# Shaping a nanobody against a DUF503 protein

The target is the DUF503 domain-containing protein from a candidate division WOR-3 bacterium.

Target sequence: MTVNLLIIDCLCGNGHSLKDKRRFLNSLFAQLKKEFNISIVEIDYQDLWQRSKLAICFVNNSSENSFKTKNNLLKFLENYPNFTILDYHYQKLY

Starting nanobody, numbered sequentially along its chain: EVQLLESGGGLVQPGGSLRLSCAASGRTSIILVTGWFRQAPGKGREFVATIDDVLGRIYYGDSVKGRFTISRDNSKNTAYLQMNSLRAEDTAVYYCAAAENFSRRFSSTNYYDYWGQGTQVTVSS

Folding the sequences together gives this model.
Amino acid sequence: MTVNLLIIDCLCGNGHSLKDKRRFLNSLFAQLKKEFNISIVEIDYQDLWQRSKLAICFVNNSSENSFKTKNNLLKFLENYPNFTILDYHYQKLY
Amino acid sequence: EVQLLESGGGLVQPGGSLRLSCAASGRTSIILVTGWFRQAPGKGREFVATIDDVLGRIYYGDSVKGRFTISRDNSKNTAYLQMNSLRAEDTAVYYCAAAENFSRRFSSTNYYDYWGQGTQVTVSS
């Protein structure tokens, strides 16, 4: 069993308000949860209209499956419209 | 642990070409980002190129853009630097570097977790 953390620093949406950003993030989170068995939350830049830091946590049954899920999450986000990864950091917590 | 081993350095005339290789061994499944740096005599390490295969992003230093090409063969855990139109100022020890995370600071040496021993490239007539 593995417990995994993926931190994403990003630009999200092209909105002109915090309400626009929350609508964008809510849609992104819903689509991510359809494709992946994850927990996700905004952990920083809550007061900025187009900047966010996201924490993604997930469990897996092996390190190899954990790396596969991490890579697939990153590919999904890289191809998501109006979402730009600035940095990512992966850490196996357990 | 990850170990990186560079090869393909040597002596070449101006205008010539060389292909450098960086073979990774150990826990290579954790390597997502591979970069090349170079150090000329009396200078610090200069950013040359980086590749993130998961995001499909490639970056070059301004001094090599258009002349050098970075690539990666994941089946061999090997990154390559194709160097064309070589000049005297390209003379340096070339270092391979690797990281398991991506950062906008990919041109900084402090970003990379693993380093090779270096391979000498000498461009002279």

All structures and binding effects here are computational predictions, not experimental measurements.

## Three binder loops against the target's helix and strand

Q: What do S29V, V54Y and L55N together do to affinity for the target?

A: They lower predicted affinity sharply, so the starting design remains the incumbent, the best so far. In that design, binder S29 rests on target F67, V54 on target N71, L74 and K75, and L55 on target L74, E78 and Y88. The candidate cannot be placed reliably. A bulky tyrosine and a polar asparagine may suit this partly hydrophobic patch poorly, but no substitution is isolated.

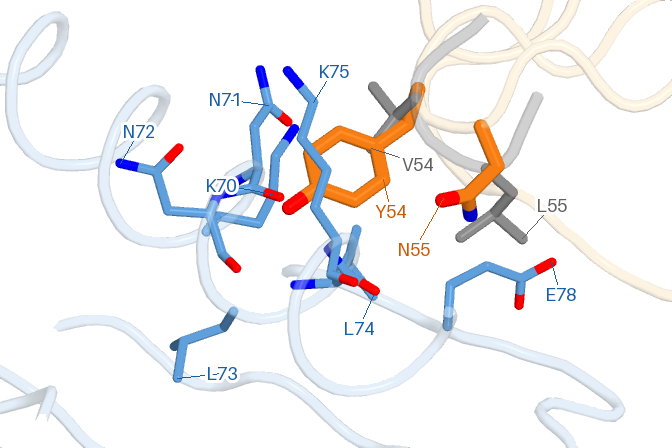
V54Y and L55N overlaid on the incumbent's pose near target N71, L74, K75 and E78, with old side chains gray, new ones orange and target residues blue. Each close-up shows one of several predicted models, with close polar atoms joined by dashes; a bond that most other predictions lack is treated as absent in the text.

Q: Is a candidate with L55G, N101D and R104T worth synthesizing for tighter binding?

A: No, it is predicted to bind far worse. Its position on the target is uncertain. It gives up the leucine against target L74, the asparagine that hydrogen-bonds to target H89 and the Y90 backbone, and the arginine that forms salt bridges with target D9 and D87. Any of these could matter.

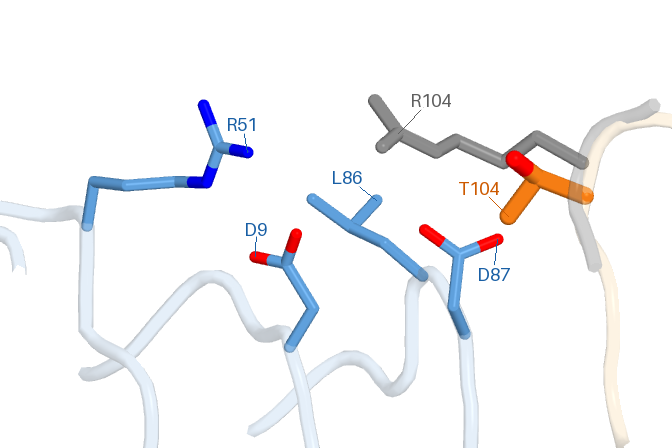
R104T overlaid on the incumbent's pose, beside target D9, R51, L86 and D87.

Q: Would S29R, D52A and Y111P be preferred over the incumbent for engaging the target?

A: No, the incumbent is expected to bind far better. No dependable model of the complex emerges. Alanine cannot supply binder D52's hydrogen bond to target Y88, and arginine puts a long, charged chain where serine meets target F67. Binder Y111 has no consistent target contact, though proline there might distort CDR3.

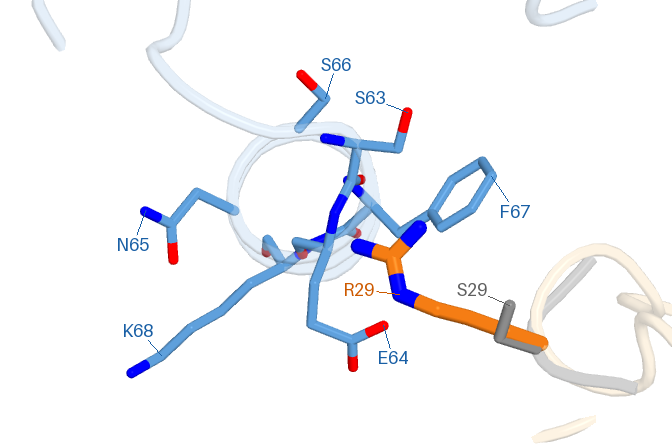
S29R overlaid on the incumbent's pose, beside target S63 through K68.

Q: Does N101D alone reduce binding?

A: Yes, predicted binding falls steeply. Binder N101, in CDR3, lies against target H89 and hydrogen-bonds to it and to the backbone of target Y90. Aspartate has nearly the same shape but is charged and lacks the amide's hydrogen-bond donor. Either difference could be responsible, though the candidate's placement is too uncertain to tell.

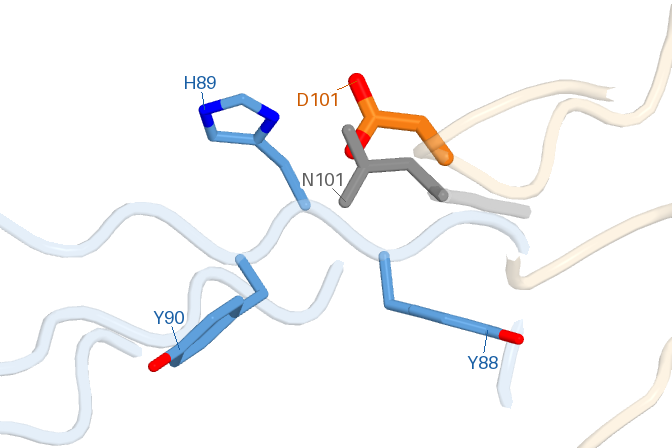
N101D with target Y88, H89 and Y90.

Q: What do S29F, I30E and L32D, all in CDR1, do to affinity?

A: They raise predicted affinity greatly, and this candidate becomes the incumbent. Binder positions 29 and 30 still lie against target F67. Where L32 only leans on target Y88, D32 also hydrogen-bonds to it and forms a salt bridge with target K70. Binder D52 stops packing against that tyrosine but keeps its hydrogen bond. The new polar partners make D32 a plausible source of the gain, although all three substitutions arrive together.

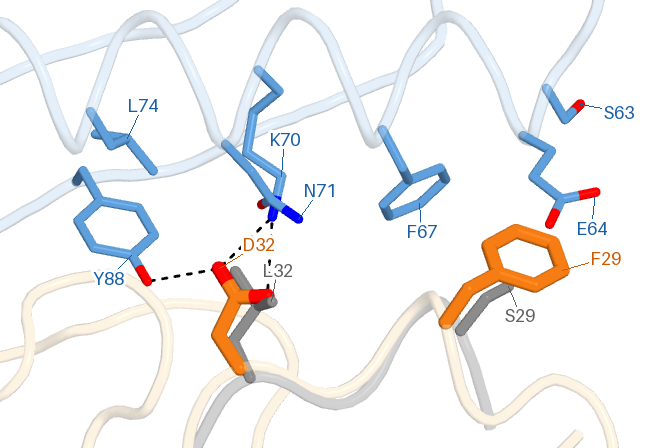
L32D and S29F with target E64, F67, K70 and Y88.

## Hydrogen bonds along the target strand

Q: Is the N101A candidate worth making if the goal is tighter binding?

A: No, it is expected to bind worse. Alanine touches target Y88 but loses asparagine's hydrogen bonds to target H89 and Y90. Binder D52 also loses its bond to target Y88. Taken with N101D, this suggests that the site favors a neutral side chain able to hydrogen-bond.

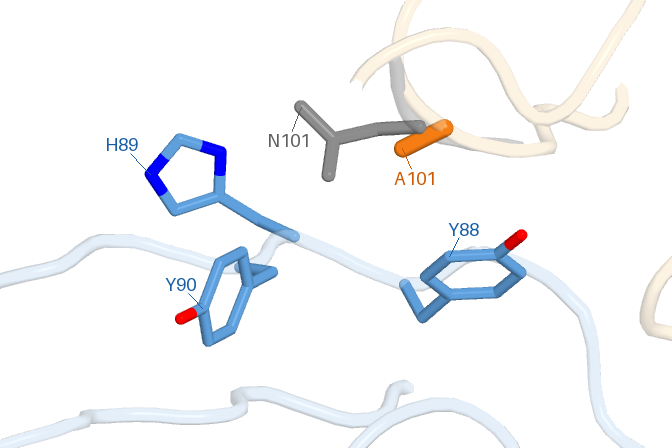
N101A with target Y88, H89 and Y90.

Q: Would R57K, F102H and R104Y engage the target better than the incumbent?

A: No, the incumbent is far ahead in predicted binding. Binder R57 forms a salt bridge with target E78 and a hydrogen bond to the I85 backbone, whereas lysine only grazes both. H102 gains a hydrogen bond to target D87 but loses contact with target L86 and the backbone pairing with Y88. Y104 keeps a backbone hydrogen bond to target D87 without arginine's salt bridges. Binder N101 and S103 lose their bonds to target H89 and D87, so the cost may be widely shared.

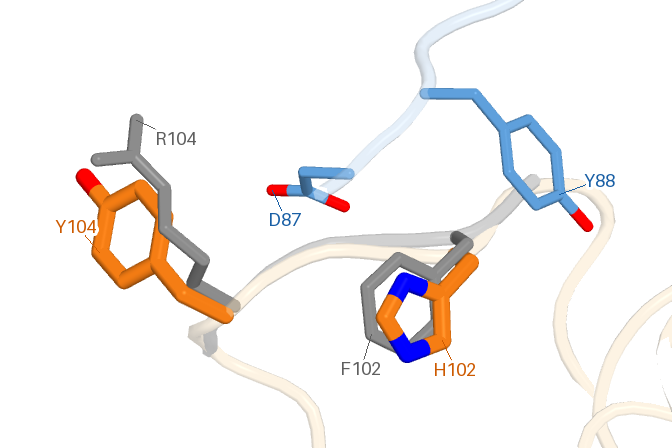
R104Y and F102H near target D87 and Y88, with the incumbent overlaid on the candidate's pose.

Q: Does D52N reduce binding?

A: No, it increases predicted binding and joins the three CDR1 substitutions in a new incumbent. Both aspartate and asparagine hydrogen-bond to target Y88, so that contact does not explain the gain. Binder D32 bonds to the same tyrosine, and removing a second negative charge nearby may ease repulsion or the cost of shedding water.

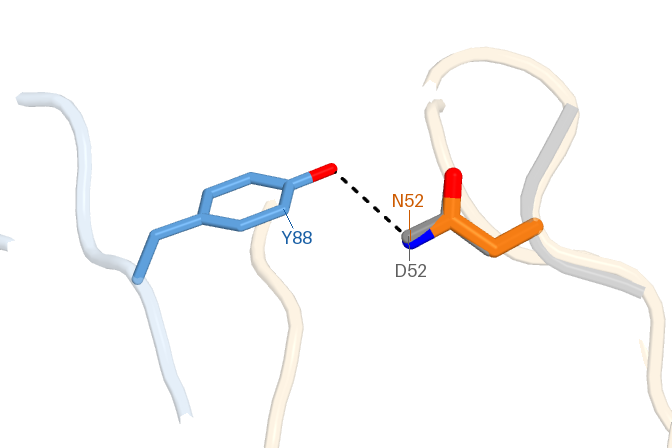
D52N with target Y88.

Q: What do E30F, R57L and N101D do to affinity?

A: They lower computed affinity by a wide margin. F30 lies against target F67, as glutamate does. L57 scarcely reaches target E78 and loses both the salt bridge and the bond to the target's I85 backbone. D101 keeps asparagine's contacts here, yet N101D alone fares badly in the starting design, so the loss cannot be assigned to R57L only.

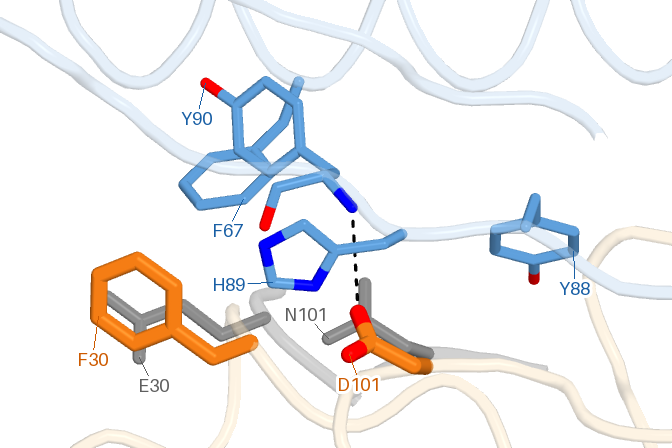
N101D and E30F with target F67, Y88, H89 and Y90.

Q: Is a candidate with F29L, N101A and F102L worth synthesizing for higher affinity?

A: No, its modelled binding is much weaker. L29 keeps target F67 but leaves E64, and A101 again forfeits the hydrogen bonds to target H89 and Y90. L102 preserves the packing and backbone bond with target Y88 but no longer covers target L86. N101A is unfavorable alone and probably contributes, while losing the broad ring at binder position 102 may add to the cost.

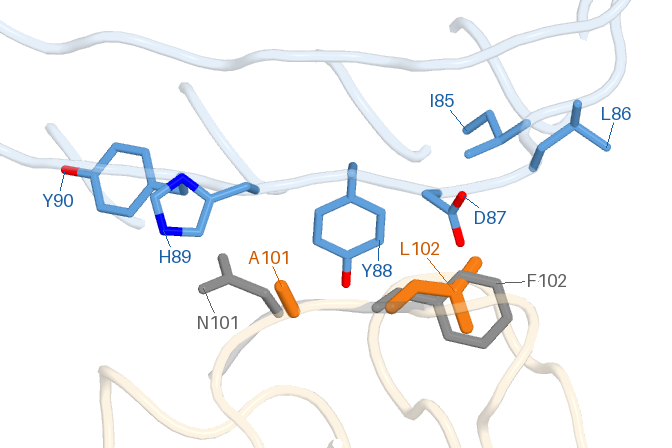
F102L and N101A along target I85 through Y90.

## CDR2 and the target helix around L74

Q: Would V54I be preferred over the incumbent?

A: No, neither is predicted to bind better, so valine stays. Isoleucine meets the same target residues, N71, L74 and K75. Both side chains are branched and hydrophobic, and the extra carbon appears to fit without finding a new partner.

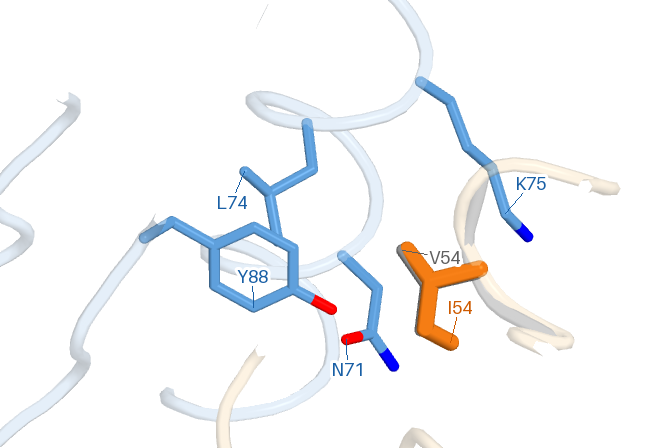
V54I with target N71, L74, K75 and Y88.

Q: Do L55M, R57K and F102P reduce binding?

A: Yes, they reduce predicted binding heavily. M55 keeps target I85 and Y88 but loses L74 and E78. K57 merely brushes target L86, making neither of arginine's polar links. P102 still touches target Y88 but loses the backbone bond to it, consistent with proline having no backbone NH, and it leaves target L86. Hydrogen bonds from binder N52 to target Y88 and from binder N101 to target H89 also disappear, suggesting a wider shift.

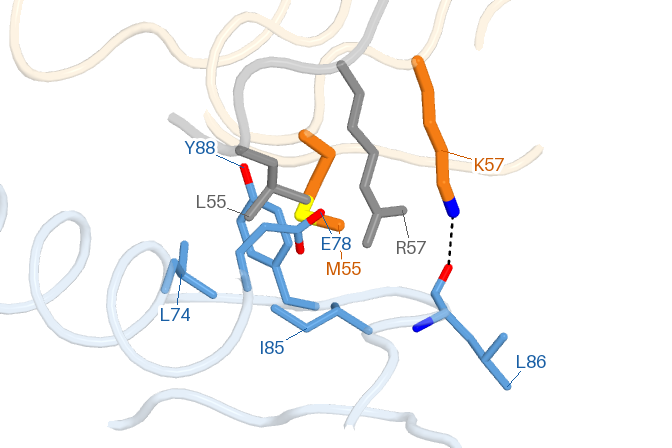
L55M and R57K with target L74, E78, I85, L86 and Y88.

Q: What does V54W do to affinity?

A: It lowers predicted affinity sharply. Tryptophan still meets target N71 and K75, but both it and neighboring binder L55 lose target L74. Since isoleucine is tolerated here, size is the likely problem: the large ring may hold CDR2 away from the helix.

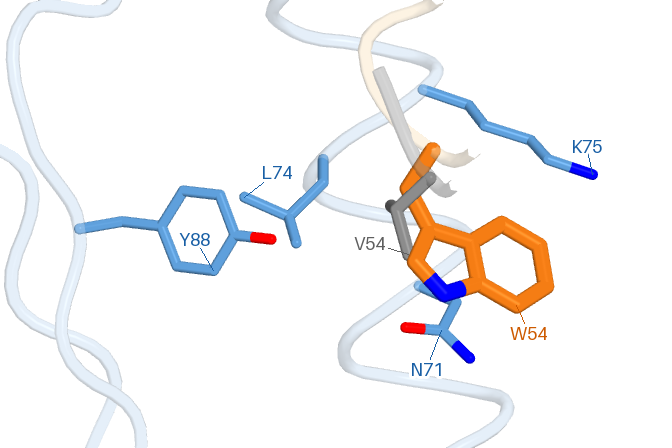
V54W with target N71, L74, K75 and Y88.

## Around the target's aromatic residues F67 and Y88

Q: Is the F29L candidate worth synthesizing for tighter binding?

A: Probably not, as predicted binding is essentially unchanged and the incumbent stands. Binder F29 lies against target E64 and F67, while leucine keeps only F67. Neither the binder's ring nor its additional contact seems to contribute much. This also points toward N101A and F102L as the costly part of the earlier candidate containing F29L.

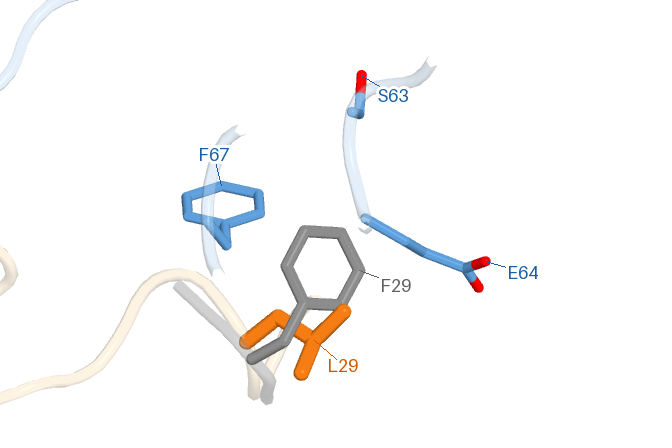
F29L with target S63, E64 and F67.

Q: Would F29S, a return to the starting residue, be preferred over the incumbent?

A: No, the two are expected to bind about equally, and F29 is kept. Serine loses target E64 and hardly reaches F67, at no evident cost. The earlier CDR1 gain therefore probably comes from I30E, L32D or both.

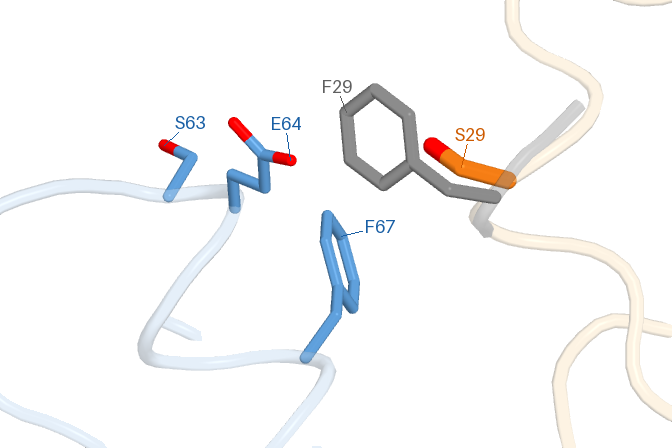
F29S with target S63, E64 and F67.

Q: Does F102Y reduce binding?

A: No, modelled binding holds, though without a gain to displace the incumbent. Tyrosine reproduces phenylalanine's packing against target L86 and Y88 and its backbone bond to Y88, so the site seems to accept a hydroxyl on the ring. Elsewhere, binder R27 comes near the similarly charged target K92, with no apparent net penalty.

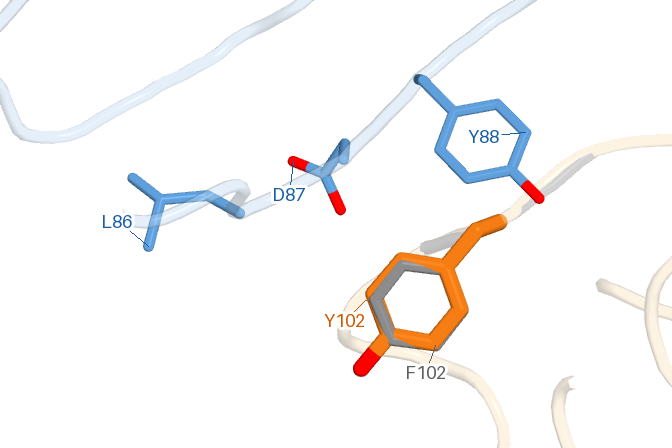
F102Y with target L86, D87 and Y88.

Q: What do F29W, L55M and R104H do to affinity?

A: They lower predicted affinity. W29 retains target F67 but not E64, and M55 again loses target L74. H104 hydrogen-bonds to target D87 and the L86 backbone, but this shorter, mostly neutral residue lacks arginine's salt bridges to target D9 and D87. Given the tolerance at binder position 29, the other two substitutions are the likelier causes.

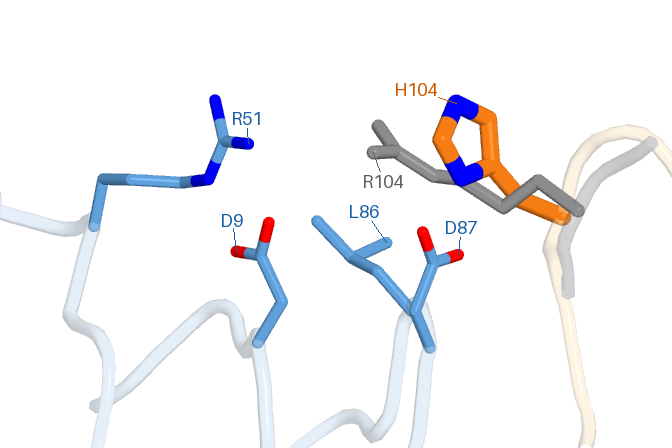
R104H with target D9, R51, L86 and D87.

Q: Is the F29V candidate worth making for a tighter binder?

A: Probably not, since computed binding is about level with the incumbent, which stays. Like leucine, valine touches target F67 and gives up E64. This suggests that the large loss with S29V, V54Y and L55N stems from the CDR2 substitutions, although the background differs.

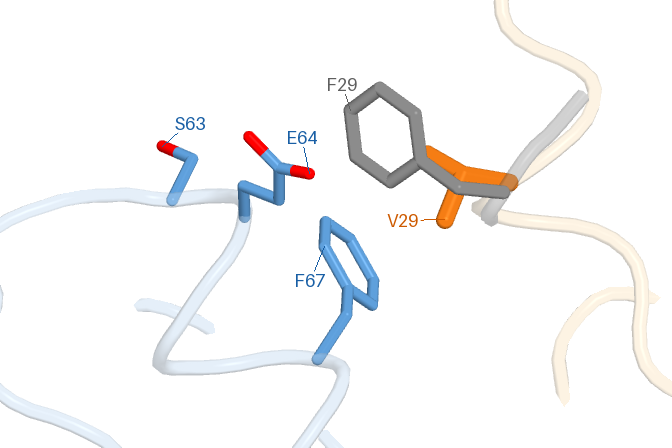
F29V with target S63, E64 and F67.

## What the target wants from a binder

The best design overall carries S29F, I30E, L32D and D52N, and is predicted to bind far better than the start, with a confidently modelled interface.

Final sequence: EVQLLESGGGLVQPGGSLRLSCAASGRTFEIDVTGWFRQAPGKGREFVATINDVLGRIYYGDSVKGRFTISRDNSKNTAYLQMNSLRAEDTAVYYCAAAENFSRRFSSTNYYDYWGQGTQVTVSS

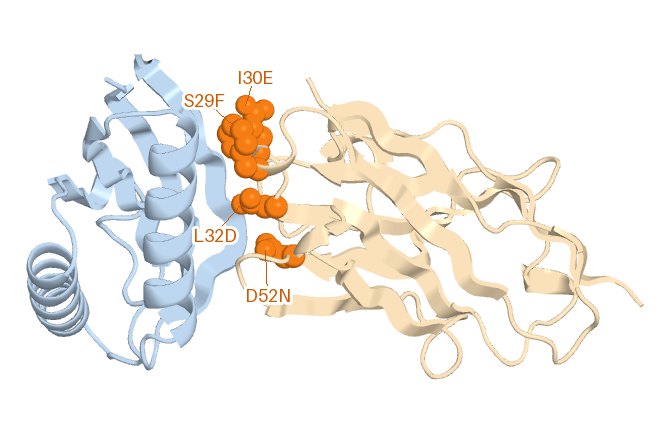
The whole final complex, with the target pale blue, the binder pale orange and the side chains from S29F, I30E, L32D and D52N as orange spheres.

Along the target strand from I85 to Y90, the predictions favor a CDR3 rich in hydrogen bonds. The clearest preference is for asparagine at binder position 101, where aspartate and alanine each do worse on their own. Position 102 accepts phenylalanine or tyrosine, both covering target L86 and Y88 while preserving the backbone pairing. Binder S103 hydrogen-bonds to target D87.

The favored designs also match the target's charges: binder R104 pairs with target D9 and D87, binder R57 with target E78, and binder D32 with target K70. Every candidate replacing either arginine fares worse, even with lysine at 57, but the evidence for all three positions comes from combined substitutions. With D32 present, neutral asparagine is favored over aspartate at binder position 52, beside target Y88.

On the helix, the predictions favor compact hydrophobic side chains that reach target L74: valine or isoleucine at binder position 54 and, less directly established, leucine at 55. Beside target F67, binder position 29 accepts phenylalanine, leucine, valine or serine, while the separate contribution of E30 is unknown.

The predictions argue against tryptophan at binder position 54 and against losing the amide at 101. More tentatively, they disfavor removing either arginine or putting histidine, leucine or proline at 102.